# A nanobody interface with ribosomal protein bS20

The starting design is a nanobody modelled against a largely helical, positively charged face of small ribosomal subunit protein bS20, from bacterial division WOR-3. This chapter's structures and binding effects are all computed, and none has been measured.

Target sequence: MLAKKSISSLKRERQNKRRRVRNRSRRAALKTALKRFQTVKSKAEAEKLLDDVQSTIDRSARHNIIHRNTARRLKSRIAREVAQLH

Starting nanobody: DVQLVESGGGLVQAGGSLRLSCAASGFTVEYNDMYWGRQAPGKGREWVSGISRGGGDTAYASSVKGRFTISRDNAKNTLYLQMNNLKPEDTALYYCVKFDLALMLNPEDEADAGYWGQGTQVTVSS

Predicted complex (target, then binder):
């Protein structure tokens, strides 16, 4: 139980740290994209951002930052919001 | 920093009217989906009425439809709830809520997604 950590265990710990940093950055980028989309007032402005925010959501699902069901709900909500803007 | 300050609550007799106000700062009301929620004593939070950003489509809970009107004044950055024909069952702490897409990222938070003010008390006597 109190044996020294193995070389493979230390390597695994370094890999896990890098993965956690990368995942936090990806989640922050998703939040930034959602915030940018929420700050536009007009349909024309929202439509300019639509491809970028949808791509960011899809990338986030592919990298397991969010569940695919969450991604589906977000895209549905965004499409509805664009339809309601003038 | 998002701030929501509700006002306009009070004690009113059944059949009466009140207008609630929500002064918002740290964001633009017009660019955000906004709603009113309420919490009656000993009960959970209840969605009451919402207004969508931009064009301002409105929706109402069935219990208040036809009696309550949600509106906003974009120049004053303020959300309103006109409450008519008040009933004792409308007694609750009323909250102004700013919806936030980022809160959908955590499914556990979906029911309460948003920034909530401190609330304003509405008490309807019979």
């Amino acid at each position: 139980m109190l044996a020294k950590k193995s070389i493979s265990s230390l390597k695994r710990e370094r890999q896990n740290k890098r993965r956690r940093v990368r995942n936090r950055s990806r989640r922050a980028a998703l939040k930034t994209a959602l915030k940018r989309f929420q700050t536009v007032k007009s349909k024309a402005e929202a439509e300019k951002l639509l491809d970028d925010v949808q791509s960011t959501i899809d990338r986030s699902a592919r990298h397991n930052i969010i569940h695919r069901n969450t991604a589906r709900r977000l895209k549905s909500r965004i499409a509805r919001e664009v339809a309601q803007l003038h | 920093d998002v701030q929501l300050v509700e006002s306009g609550g009070g004690l009113v007799q059944a059949g009466g009217s009140l207008r609630l106000s929500c002064a918002a700062s740290g964001f633009t009301v017009e660019y955000n989906d906004m709603y009113w929620g309420r919490q009656a004593p000993g009960k959970g939070r209840e969605w009451v009425s919402g207004i969508s950003r931009g064009g301002g489509d409105t929706a109402y809970a069935s219990s208040v439809k036809g009696r309550f009107t949600i509106s906003r004044d974009n120049a004053k950055n303020t959300l309103y709830l006109q409450m008519n024909n008040l009933k004792p069952e409308d007694t609750a702490l009323y909250y102004c809520v700013k919806f936030d897409l980022a809160l959908m990222l955590n499914p556990e938070d979906e029911a309460d997604a948003g920034y909530w003010g401190q609330g304003t008390q509405v008490t309807v006597s019979s």

Numbering is sequential along each chain and follows no antibody scheme. The binder's CDR3 loop lays F99, L101, M104 and L105 against a target surface that includes L30, L34, L74 and R77, while its E110 pairs with target R73. In CDR1, binder E30 and Y31 meet target K41, and D33 pairs with target R77. In CDR2, binder R53 forms a salt bridge with target E81. Each mutant is made from, and compared with, the best design so far, called the current lead.

## CDR3 along the target helices

The substitution A102W replaces a binder alanine that grazes target K31 and L34. The mutant is predicted to bind worse and cannot be placed reliably on the target. An indole ring may be too large for this space.

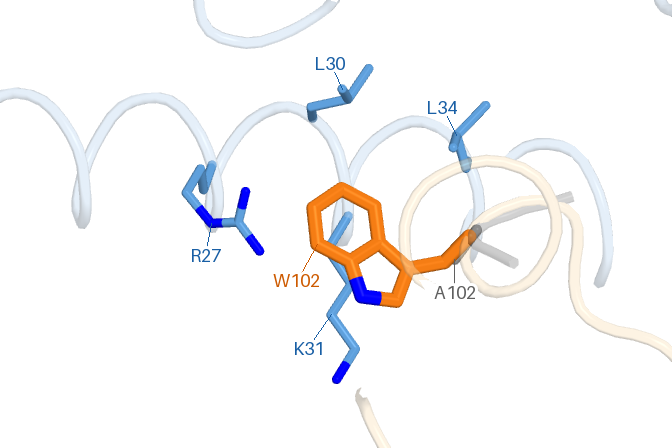
A102W beside target R27, L30, K31 and L34, with the old side chain gray, the new one orange and target residues blue. Only one of the repeated predictions is pictured each time, with dashes for its possible hydrogen bonds; the text goes by what most predictions agree on, which may be fewer bonds.

F99G removes a binder ring that rests against target R77. Predicted affinity decreases, and the binding mode becomes uncertain. Glycine probably gives up useful packing along the arginine and may also loosen the loop.

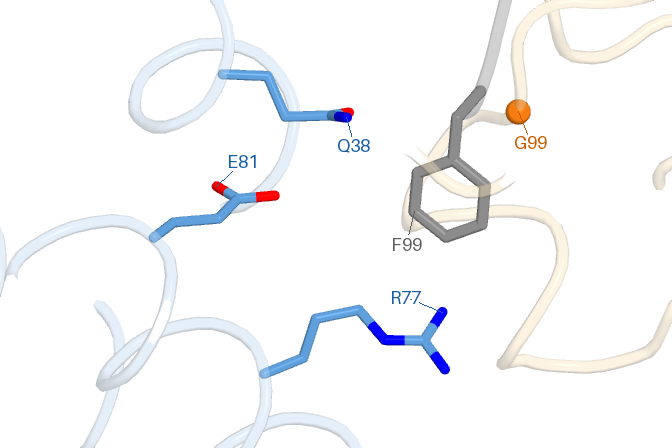
F99G with target Q38, R77 and E81.

Binder N106 hydrogen-bonds to target R27, and N106E puts an acid in its place. Predicted affinity is essentially unchanged. Although glutamate could pair with arginine, the pose is too uncertain to show whether it does.

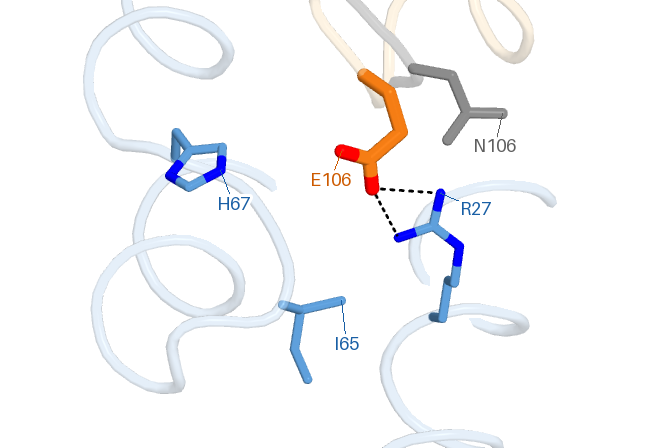
N106E with target R27, I65 and H67.

N106D changes the same hydrogen-bonding amide to a shorter acid. Again the prediction hardly moves and the pose is unresolved, so negative charge at either length offers no evident advantage.

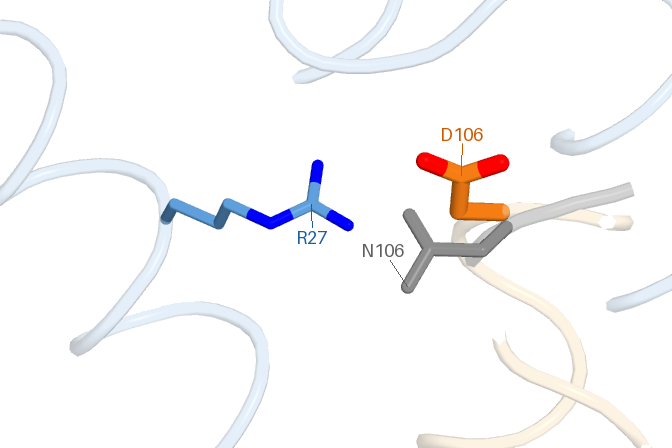
N106D with target R27.

L105Q alters a binder leucine nestled against target R27, L30 and K31. The modelled interface deteriorates, leaving no dependable pose. A polar amide is probably a poor match for L30 and the hydrocarbon stems of the basic residues.

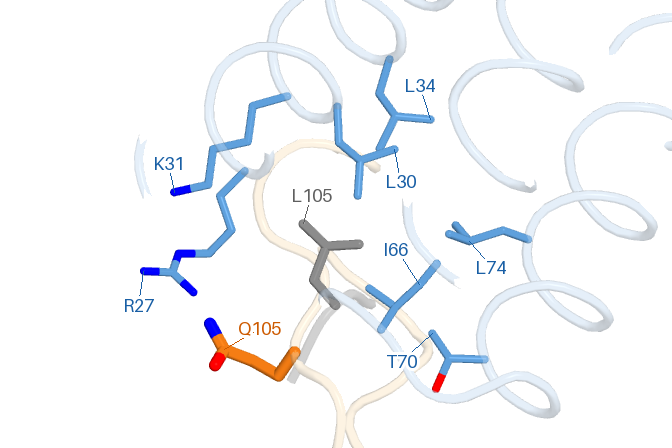
L105Q among target R27, L30, K31, L34, I66, T70 and L74.

With D100F, an aromatic ring replaces a binder aspartate that only brushes target Q38. The mutant is expected to bind about as well as the current lead and is not kept. The ring also just skims Q38. Elsewhere, the backbone of binder F99 gains a hydrogen bond to Q38, and binder D112 packs and forms a salt bridge with target K31, without net predicted benefit.

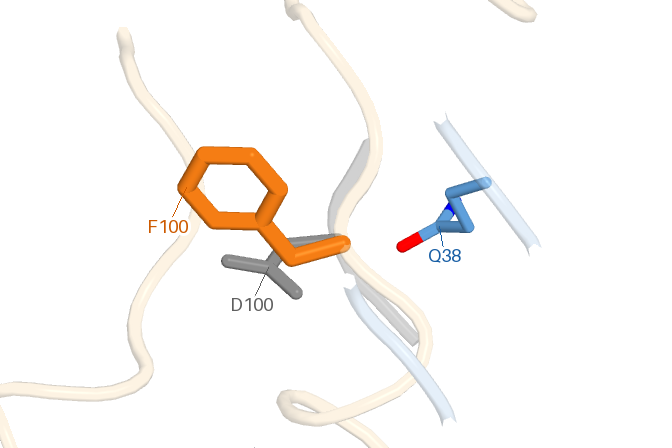
D100F with target Q38.

L105P returns to the leucine beside target R27, L30 and K31. Predicted affinity is lower, and no clear binding mode emerges. Proline is nonpolar, but it likely lacks leucine's reach and may distort the backbone.

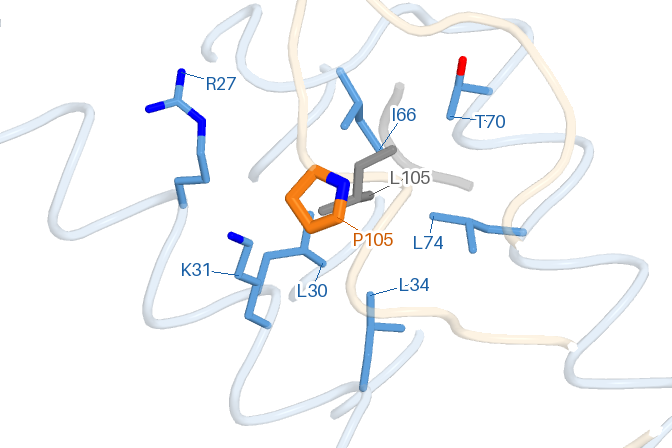
L105P among target R27, L30, K31, L34, I66, T70 and L74.

## CDR2 and the middle of CDR3

In CDR2, S52D replaces a serine in faint contact with target Q84. The substitution is expected to reduce affinity, and the mutant's placement is unreliable. One possible cause is added negative charge in the vicinity of target E81.

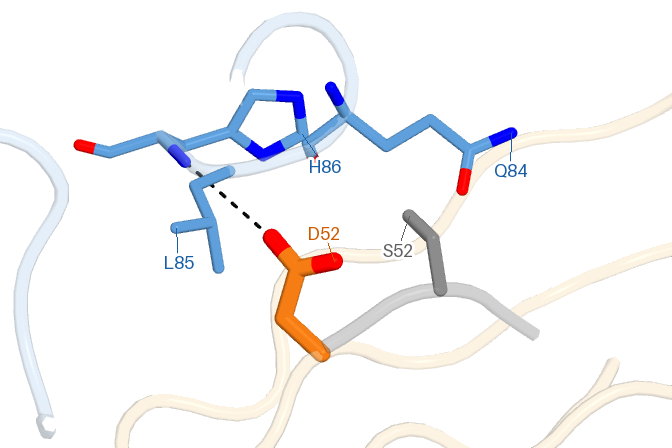
S52D with target Q84, L85 and H86.

L101Y changes a CDR3 leucine that lies against target L34, Q38 and R77 and hydrogen-bonds to Q38 through its backbone. This mutant is predicted to bind worse, with no settled pose. Tyrosine's longer, rigid ring and hydroxyl may not fit a site suited to a branched aliphatic chain.

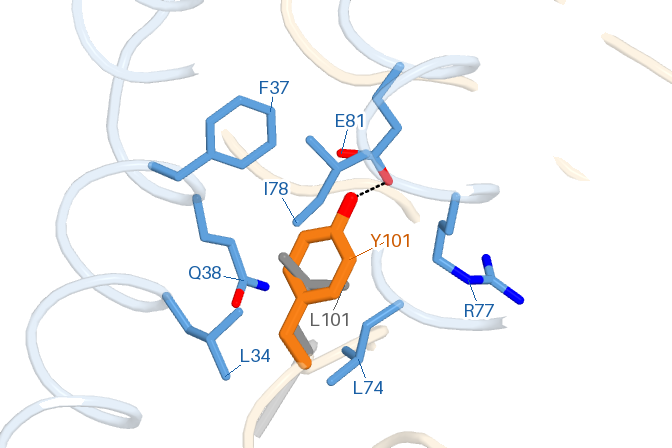
L101Y among target L34, F37, Q38, L74, R77, I78 and E81.

G55D adds a side chain where CDR2 passes lightly over target H86. Predicted affinity falls, and the complex is poorly defined. The loop may need glycine's flexibility, though the contacts do not establish a cause.

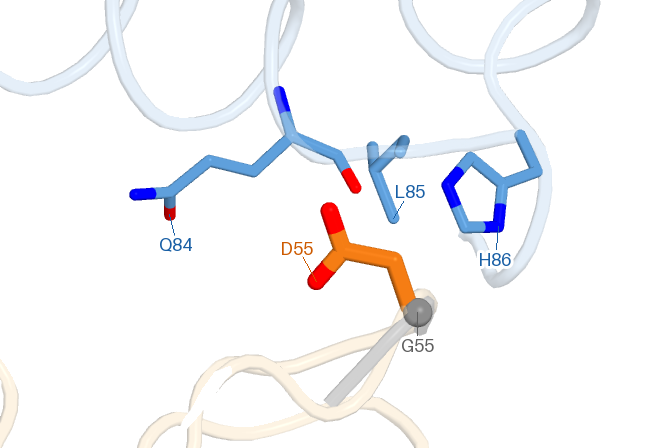
G55D, laid onto the earlier design's pose, with target Q84, L85 and H86.

L105E introduces an acid where the binder's leucine meets target R27, L30 and K31. The modelled interface deteriorates and the pose is again doubtful. Together with glutamine and proline, this suggests that leucine's nonpolar bulk and shape matter more than pairing with nearby positive charges.

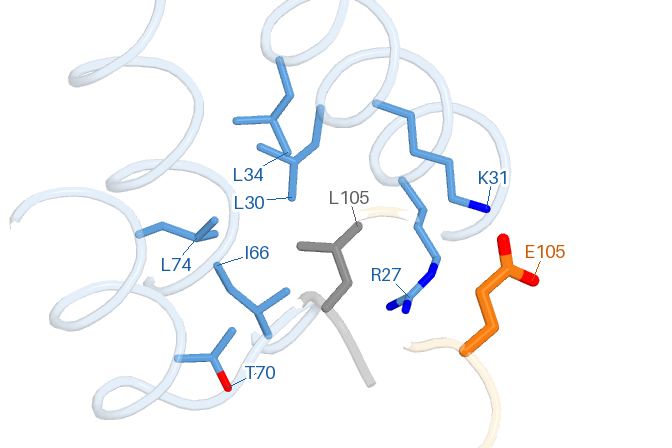
L105E, laid onto the earlier design's pose, among target R27, L30, K31, L34, I66, T70 and L74.

A102V enlarges the binder alanine that grazes target K31 and L34. Predicted affinity increases, and this mutant becomes the current lead. Valine sits against target K31 and K35, and binder D100 gains a hydrogen bond to target Q38, although binder L101 and L105 lose their packing with target L34 and R27, respectively. A small branched group probably reaches the lysine stems without the crowding that tryptophan may cause.

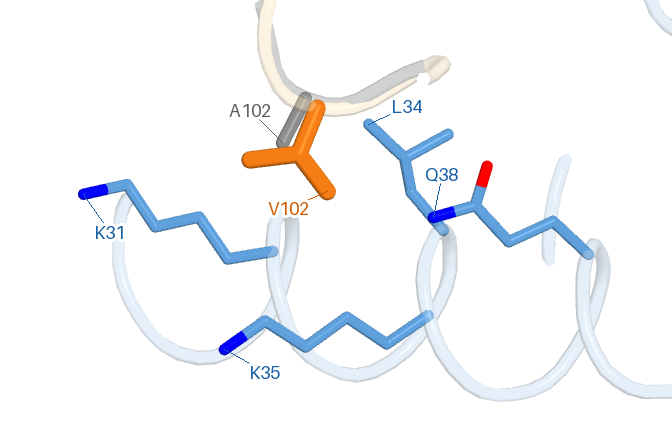
A102V with target K31, L34, K35 and Q38.

S52D is now tested in the V102 background, where the serine still makes only glancing contact with target Q84. The mutant is predicted to bind worse than the current lead and has no trustworthy pose. Aspartate thus seems unsuitable in both backgrounds, whether through charge or size.

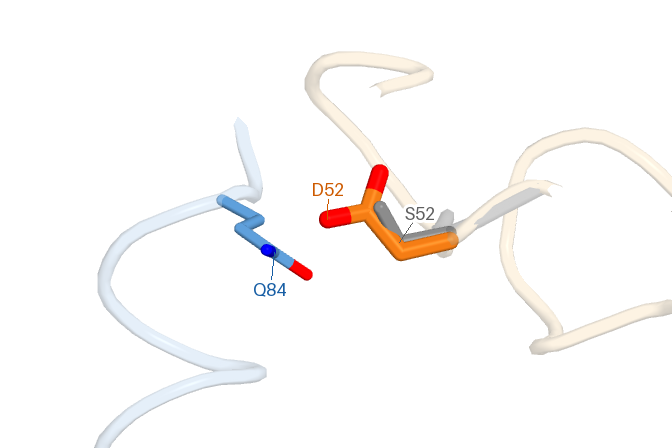
S52D, laid onto the earlier design's pose, with target Q84.

## CDR1 and the far end of CDR3

Y31W exchanges the CDR1 tyrosine lying against target K41 for a larger aromatic residue. Predicted affinity is far higher, and the substitution joins V102 in the current lead. Tryptophan keeps the K41 contact, while binder L101 regains target L34 and reaches I78; binder N106 loses its hydrogen bond to target R27. The broader ring may cover the lysine better and help seat CDR3, but the contacts only partly explain so large an effect.

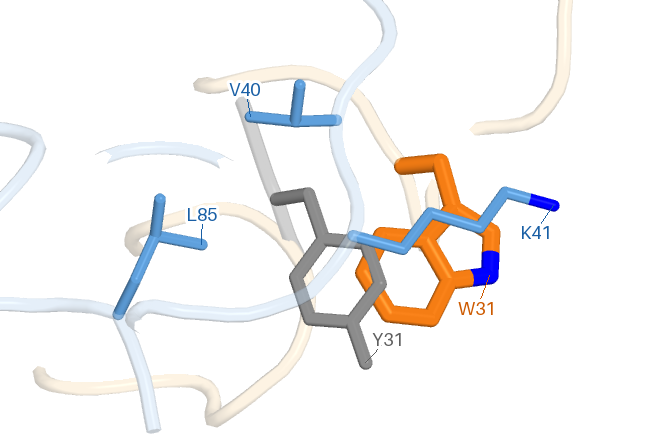
Y31W with target V40, K41 and L85.

P107V replaces a CDR3 proline that has no consistent contact with the target. The modelled interface improves, so this substitution is also carried forward. Valine itself only brushes target R73, but the backbone of binder E108 now hydrogen-bonds to R73, and binder E110 gains a salt bridge with target R77. Binder L101 trades contact with target F37 for L74. The benefit is probably indirect, with proline's removal letting the loop settle differently.

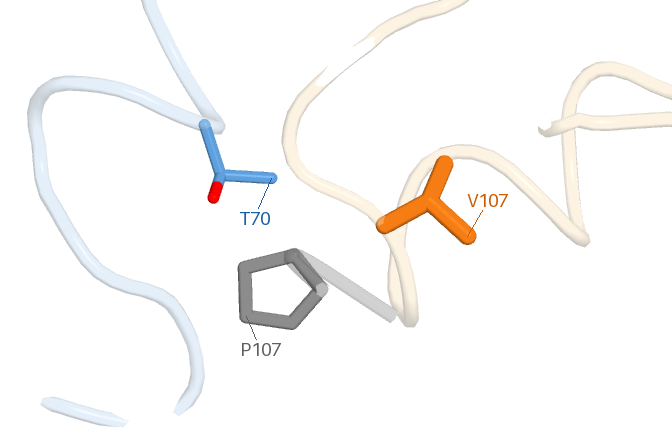
P107V with target T70.

D33S removes a CDR1 acid that pairs with target R77 but also lies near the like-charged target E81. Predicted affinity stays about level, and the current lead is retained. Serine hydrogen-bonds to R77, binder D57 comes to rest on target Q84, and binder L105 loses contact with target R27. Relief of repulsion may offset the lost salt bridge.

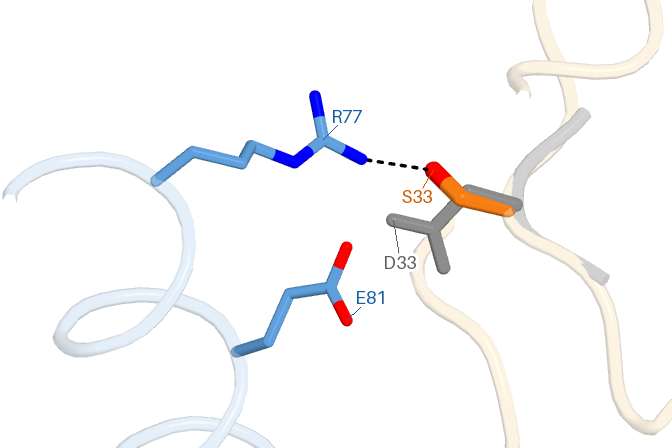
D33S with target R77 and E81.

E108Q neutralizes a binder residue whose backbone hydrogen-bonds to target R73. The modelled interface is neither clearly better nor worse, and the substitution is not adopted. The hydrogen bond persists, though binder L105 again loses target R27. A contact made through the backbone plausibly has little need of side-chain charge.

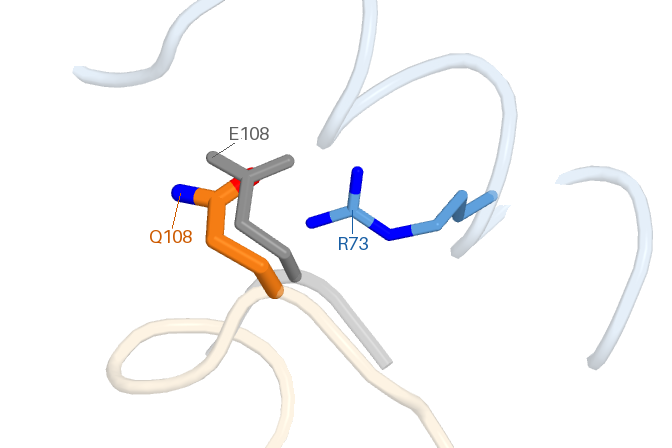
E108Q with target R73.

## The complete interface

The best design overall carries Y31W, A102V and P107V. It is predicted to bind far better than the starting nanobody, and its interface is modelled with confidence.

Final nanobody: DVQLVESGGGLVQAGGSLRLSCAASGFTVEWNDMYWGRQAPGKGREWVSGISRGGGDTAYASSVKGRFTISRDNAKNTLYLQMNNLKPEDTALYYCVKFDLVLMLNVEDEADAGYWGQGTQVTVSS

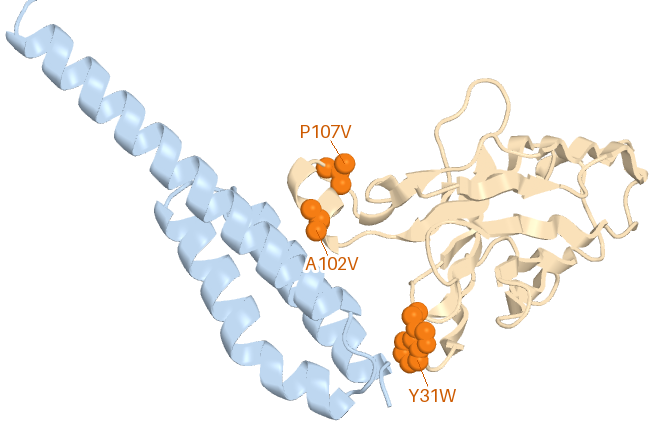
The final complex, with the target pale blue, the binder pale orange and side chains that differ from the start as orange spheres.

The predictions favor a binder that covers the target's helical face with well-fitted nonpolar side chains. Binder L101 lies against target L34, L74, R77 and I78, and L105 against target R27, L30, K31 and L34. Binder F99 and the untested M104 add packing around target R77. Position 102 favors a small branched residue against target K31 and K35, position 31 favors tryptophan against target K41, and position 107 does better with valine than proline.

Polar contacts surround this core. Binder R53 pairs with target E81 and hydrogen-bonds to the backbone of target F37, Q38 and V40, while binder E110 pairs with target R77 and R80, though neither position was varied. Binder positions 33, 100, 106 and 108 tolerate the replacements tried, without predicted gain.

The predictions argue against large aromatics at binder positions 101 and 102, glycine at 99, glutamine, glutamate or proline at 105, and aspartate at 52 or 55. Despite the target's positive charge, no added acid raises predicted affinity; the models instead favor close packing, much of it along the stems of its lysines and arginines.